Target: Hemicentin-1-like von Willebrand factor A domain-containing protein, from Protostomia.

Target sequence: SSLAFVFDTTGSMGNDLKQVREGAQKIFDAVQRRKDKAINNYVFVPFNDPGVGPAIVTTDTTYFQQVLQNVQVHGGGDCPELCLTGIKTALDRAYPNSFLYVFTDASAKDVHLLSEVLNLIQTKQCQVVVFVLTGDCNNPQDPRFMAYFEIASTSGGQVFNLQKGQVNKV

Starting minibinder sequence: SRELRRAIREARRYARNDERAQRFLDRLERYVDENEGEDIELTDEEVDDLFEIFSQLETLPNEIIAFILILLLRRRRQ

Here is the predicted structure of the unmutated complex.
Amino acid sequence: SSLAFVFDTTGSMGNDLKQVREGAQKIFDAVQRRKDKAINNYVFVPFNDPGVGPAIVTTDTTYFQQVLQNVQVHGGGDCPELCLTGIKTALDRAYPNSFLYVFTDASAKDVHLLSEVLNLIQTKQCQVVVFVLTGDCNNPQDPRFMAYFEIASTSGGQVFNLQKGQVNKV
Amino acid sequence: SRELRRAIREARRYARNDERAQRFLDRLERYVDENEGEDIELTDEEVDDLFEIFSQLETLPNEIIAFILILLLRRRRQ
């Protein structure tokens, strides 16, 4: 199996970058501590409005942690939309029976890829979990947002919503 | 706090038949209740200790563990 992270690296994620890096690190740590999961390599796929990648594929856990901790945002203020291309890229590079964790604050612009992504999920038997940071870049009424639920449901994963600016004191 | 309680409820569903996990989730829920409306200050060591306990509860999926820990860390004092 592979452990794969698909990260939205657009500028809108800048305020959430600490949270995203921490979440990814906790998932990585959980996989490393729970010996019942056989992970053979690691995949990292950044996506941004104009492009996706480059994908990083490695067996080196130290290097992979550095990749996760050094994620930077860039690009314009527009909401990111190539999430399905990012997911597809990760599915292409991952071994069968792999685990994909997606972090984004926006709906997918590339929803035309949905059928292809769902087919890859079923062929490779991968689980996809999506962490959506709610904010200005997502609209739950947008059908493009619903693609994440279909991907998660088909793969046996889940969509988790993380509210931006969530502080216990408010 | 609502998200954290919902996450605990989701974890209980996965650990339906796991008494050890249910007892731990009871303790976690009491901690959340006792700190309602307050900043949480967890040291890196305390976070690691919680994580180790979570990792031993085989009925909880990794993504549930991560979600709960992220929510707890977001409640830390600035």

Every structure and outcome described here was predicted by computation, and none was measured.

## Trial 1: F67E

F67E weakened the modelled interaction relative to the starting design. On binder helix 4, F67 had rested against the target's F131, F160 and L162, and with glutamate there the binder could not be placed reliably. A charge is probably costly to bury against such a hydrophobic patch.

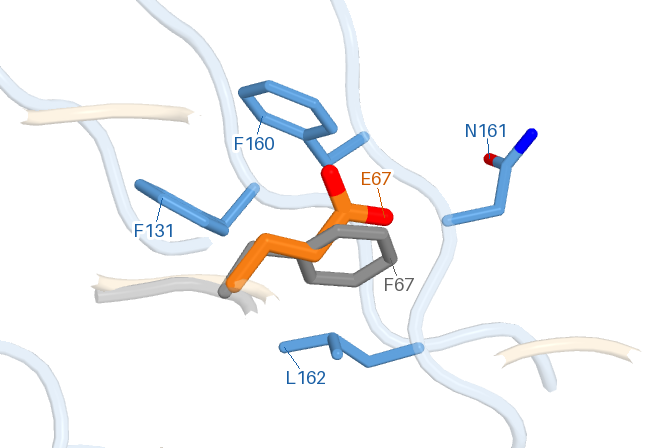
F67E overlaid on the earlier pose, with the old side chain gray, the new one orange, and target F131, F160, N161 and L162 blue. These views use one predicted model apiece and draw its polar contacts as dashes; a bond that most other predictions lack is treated as absent in the text.

## Trial 2: A66K

With A66K, the modelled interaction got weaker. The small alanine on helix 4 had sat against target I27, whereas lysine left the binding mode uncertain. A long, charged side chain may not fit where the two helices approach closely.

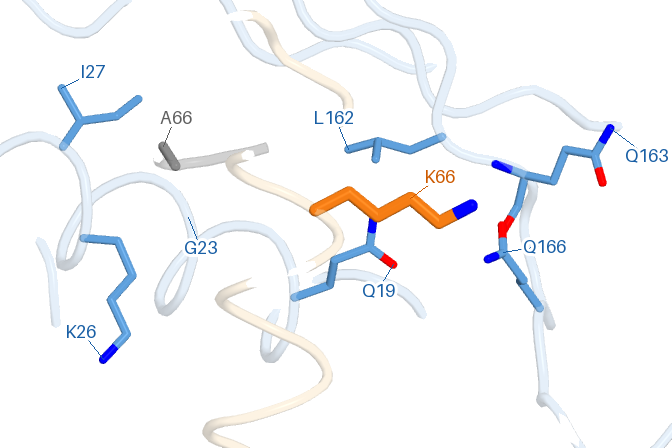
A66K overlaid on the earlier pose, near target G23, K26, I27 and L162.

## Trial 3: E3L

E3L left the modelled interaction about the same and was not kept. E3, on helix 1, had hydrogen-bonded to target Q163, while leucine found no lasting partner. Elsewhere, binder N62 gained a hydrogen bond to target Q158 and binder R76 met target Q19. The lost bond was apparently minor or compensated.

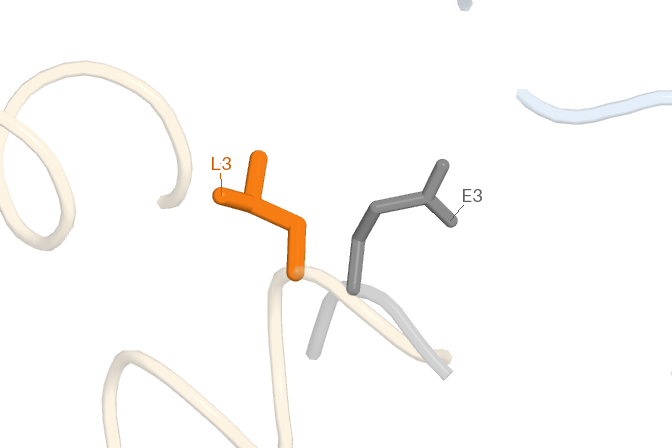
E3L with the old binder overlaid on the new pose and no target residue near enough to draw.

## Trial 4: N62A

The N62A mutation gave a weaker modelled interaction. N62, on helix 4, had hydrogen-bonded to target R34, and the alanine variant had no dependable placement. Alanine probably gave up that bond while offering too little surface in return.

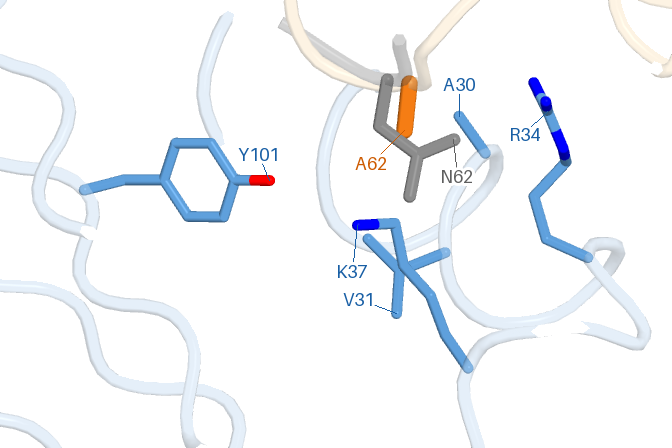
N62A with target A30, V31, R34, K37 and Y101.

## Trial 5: D48G

The modelled interaction weakened with D48G. D48, on helix 3, had only grazed target K26, which hardly explains why the pose became uncertain. Glycine may have destabilized the helix or removed a useful attraction to the lysine.

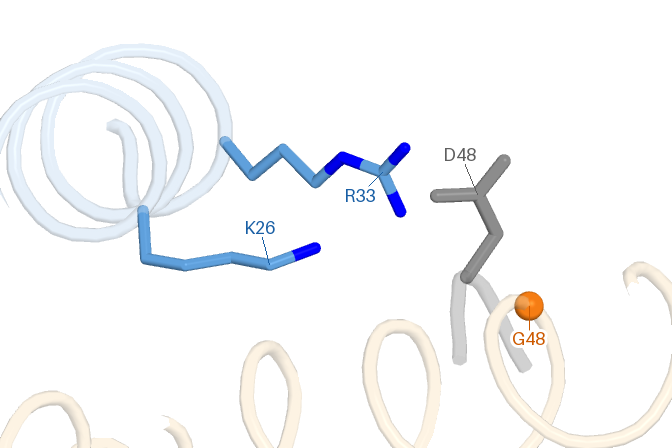
D48G overlaid on the earlier pose, beside target K26 and R33.

## Trial 6: N62V

N62V strengthened the modelled interaction and replaced the starting design as the best design so far. Valine traded the hydrogen bond to target R34 for packing against target I27, A30, V31 and R34, and binder Y14 gained a hydrogen bond to target Q158. Taken with N62A, this suggested that the original bond was dispensable if enough nonpolar bulk took its place.

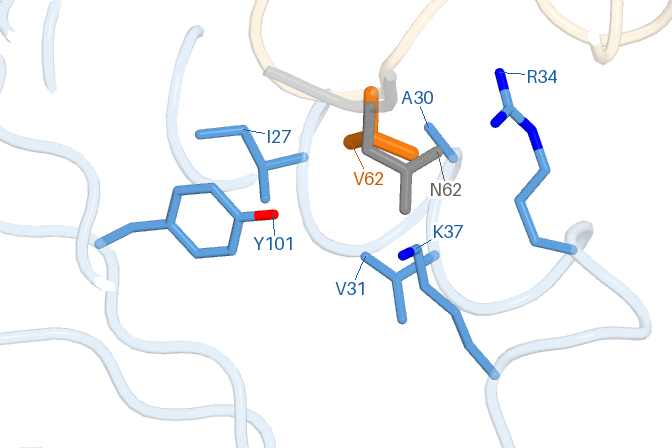
N62V with target I27, A30, V31 and R34.

## Trial 7: F51K

F51K made the modelled interaction much weaker. The phenylalanine on helix 3 had lain across target K26, D29, A30 and R33, and with lysine no trustworthy pose emerged. Losing the ring while bringing positive charge near K26 and R33 probably outweighed any attraction to D29.

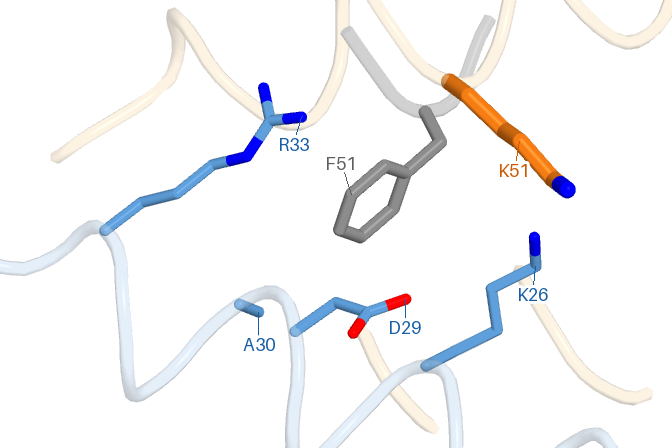
F51K overlaid on the earlier pose, with target K26, D29, A30 and R33.

## Trial 8: Y14T

A weaker modelled interaction followed Y14T. The tyrosine on helix 1 had hydrogen-bonded to target Q158, and the variant's position on the target was unclear. Threonine also has a hydroxyl but may be too short to reach, and it generally suits helices less well.

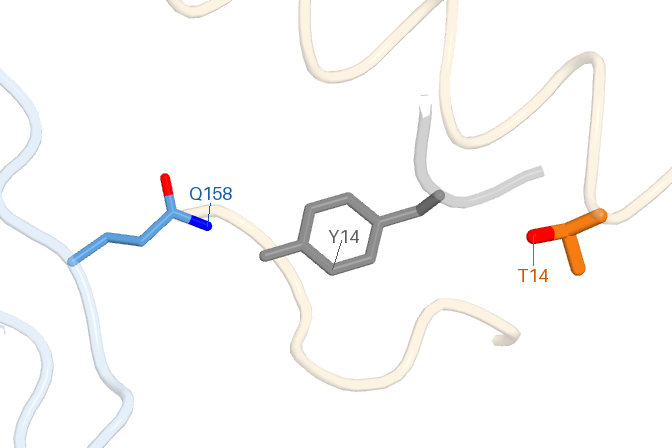
Y14T overlaid on the earlier pose, with target Q158.

## Trial 9: E3D

After E3D, the modelled interaction was essentially unchanged, so glutamate stayed. E3 had only brushed target N161 and Q163, and aspartate made similarly faint contact with Q163. Together with E3L, this suggested that the position contributed little.

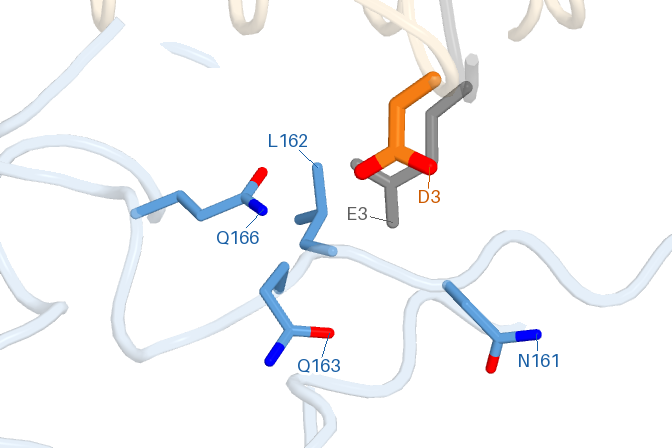
E3D with target N161, L162, Q163 and Q166.

## Trial 10: E63I

The modelled interaction became far weaker with E63I. E63, on helix 4, had leaned on V129 and F160 in the target's strands, and isoleucine left the binder without a reliable pose. Those nonpolar contacts do not explain the preference for glutamate, though its flexible stem or charged tip may have mattered.

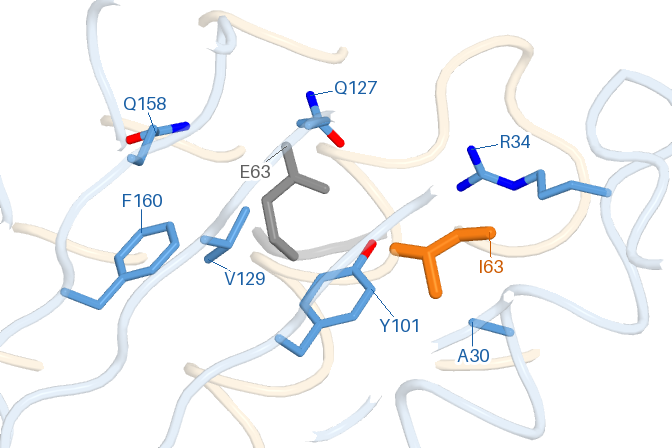
E63I overlaid on the earlier pose, near target R34, Y101, V129 and F160.

## Trial 11: F51W

F51W produced a weaker modelled interaction. Tryptophan kept the contacts with target K26, D29 and A30 but lost R33. Binder Y14 also lost its hydrogen bond to target Q158, while binder R74 reached target L162. The larger ring may have nudged the binder into a poorer fit.

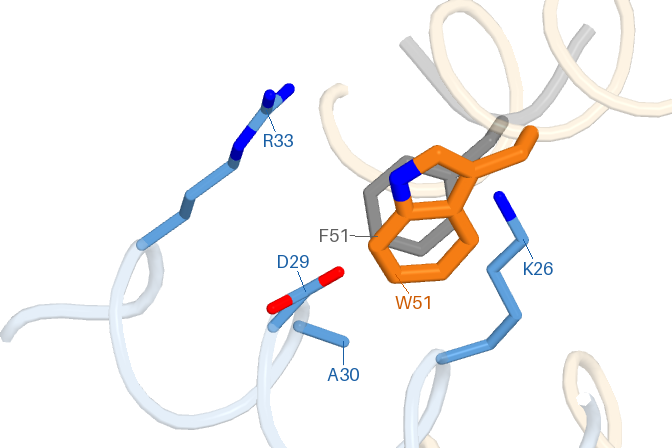
F51W with target K26, D29, A30 and R33.

## Trial 12: L60Y

L60Y greatly weakened the modelled interaction. L60, in the loop before helix 4, had hydrogen-bonded through its backbone to target R34, and the tyrosine variant could not be positioned with confidence. A backbone bond needs no particular side chain, so the effect was perhaps indirect, with the bulky ring crowding or reshaping the loop.

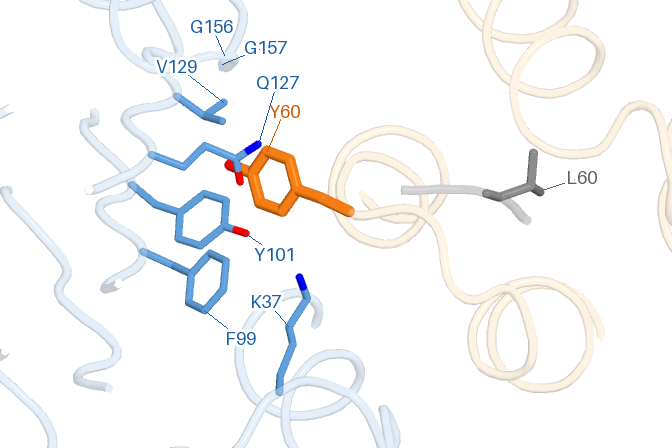
L60Y overlaid on the earlier pose, near target K37, F99, Y101 and Q127.

## Trial 13: F51Y

With F51Y, the modelled interaction came out weaker. Phenylalanine's contacts with target K26, D29, A30 and R33 gave way to an uncertain pose. Tyrosine adds only a hydroxyl, so alongside lysine and tryptophan it pointed to a site sensitive to both size and polarity.

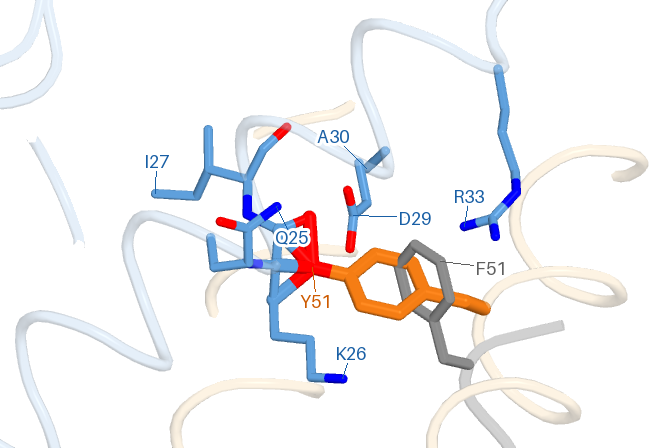
F51Y with target residues including K26, D29, A30 and R33.

## Trial 14: E63L

E63L weakened the modelled interaction. Where glutamate had touched target V129 and F160, leucine gave no well-defined arrangement. The loss was smaller than with isoleucine, possibly because leucine suits helices better, but neither hydrophobic residue could stand in for glutamate.

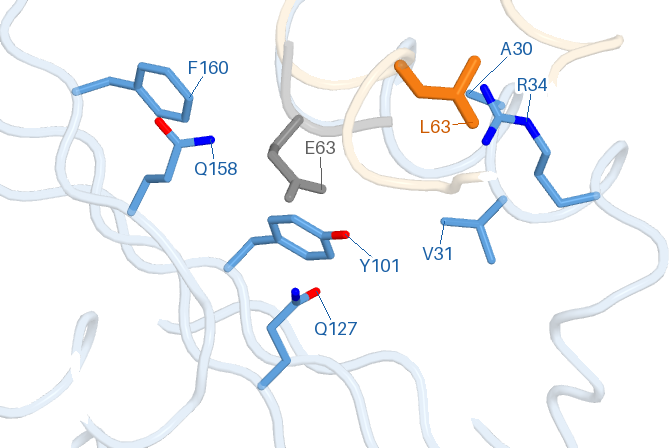
E63L overlaid on the earlier pose, near target R34, Y101, Q158 and F160.

## Trial 15: A66E

A66E left the modelled interaction much weaker. Alanine had fitted against target I27, and glutamate yielded no credible placement. Long side chains of either charge had now fared poorly here, which suggested a tight, nonpolar space.

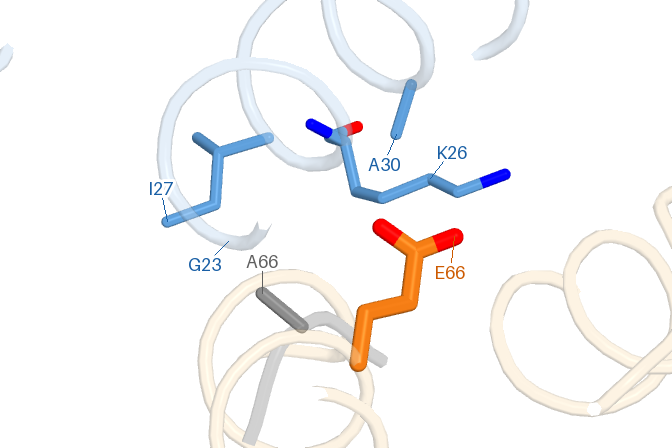
A66E with target G23, K26, I27 and A30.

## Trial 16: S55I

The modelled interaction grew stronger with S55I, which joined N62V in the best design so far. Serine, on helix 3, had scarcely reached target R33 and R34. Isoleucine settled against target A30 and R33, and its backbone hydrogen-bonded to R34. The backbones of binder F54 and L57 also gained bonds to R34, although binder F51 lost contact with target R33 and binder V62 with target I27. The larger nonpolar side chain probably covered the target helix better and helped arrange the nearby backbone around the arginine.

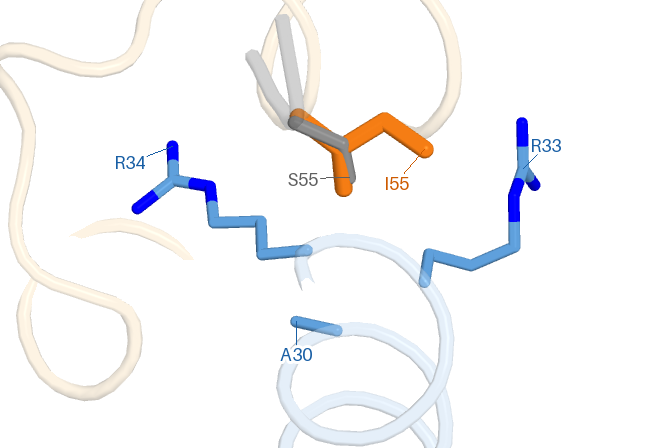
S55I with target A30, R33 and R34.

## Trial 17: I70M

I70M made the modelled interaction stronger and was kept. Isoleucine, on helix 4, had contacted target G23, F131 and L162. Methionine held these and added Q19 and F103, probably because its longer, flexible chain reached farther between the target's helix and strands. Binder D44 gained a salt bridge to target K18, which binder L73 now also touched. The gains apparently outweighed binder D48 approaching the like-charged target E22 and binder V62 losing target V31.

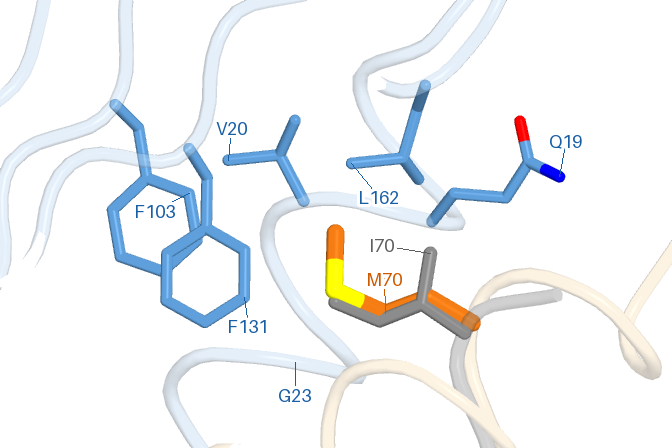
I70M with target Q19, V20, G23, F103, F131 and L162.

## Final design

The overall best design carried N62V, S55I and I70M. Its modelled interaction was far stronger than the starting design's, and its interface was predicted with confidence.

Final sequence: SRELRRAIREARRYARNDERAQRFLDRLERYVDENEGEDIELTDEEVDDLFEIFIQLETLPVEIIAFILMLLLRRRRQ

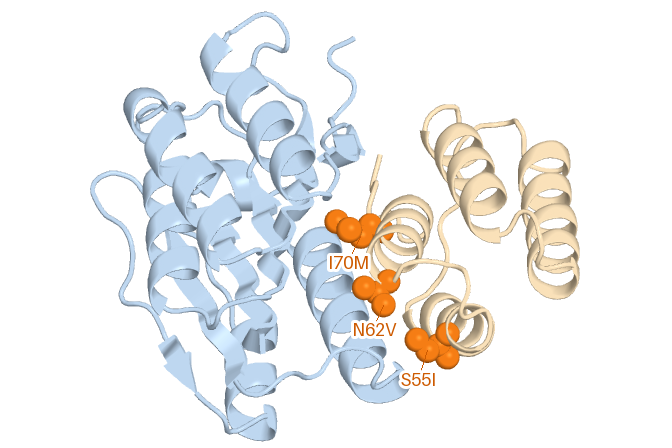
The final complex, with the target pale blue, the binder pale orange and the side chains that differ from the start as orange spheres.

## What the target wants from a binder

The predictions favored a largely nonpolar face on binder helices 3 and 4. On helix 4, that meant aromatic F67 against target F131, F160 and L162, flexible M70 reaching target F103, small A66 beside target G23 and I27, and compact, branched V62 at target A30. On helix 3, F51 and I55 covered the target helix around A30, and phenylalanine was preferred at 51 even over other aromatics.

Polar contacts surrounded this core in the final model. The backbones of binder L57 and L60 hydrogen-bonded to target R34. Binder D44, D48, E52 and R75 formed salt bridges with target K18, K26, R33 and D16, respectively, though of those four binder positions only 48 was tested. The predictions also favored retaining binder E63 and Y14, while position 3 tolerated both replacements tried.

They disfavored the charged residues tried at binder positions 51, 66 and 67, leucine or isoleucine at 63, alanine at 62, tyrosine at 60 and glycine at 48. Each predicted gain came from a moderately sized nonpolar side chain that extended the packing at a position already touching the target.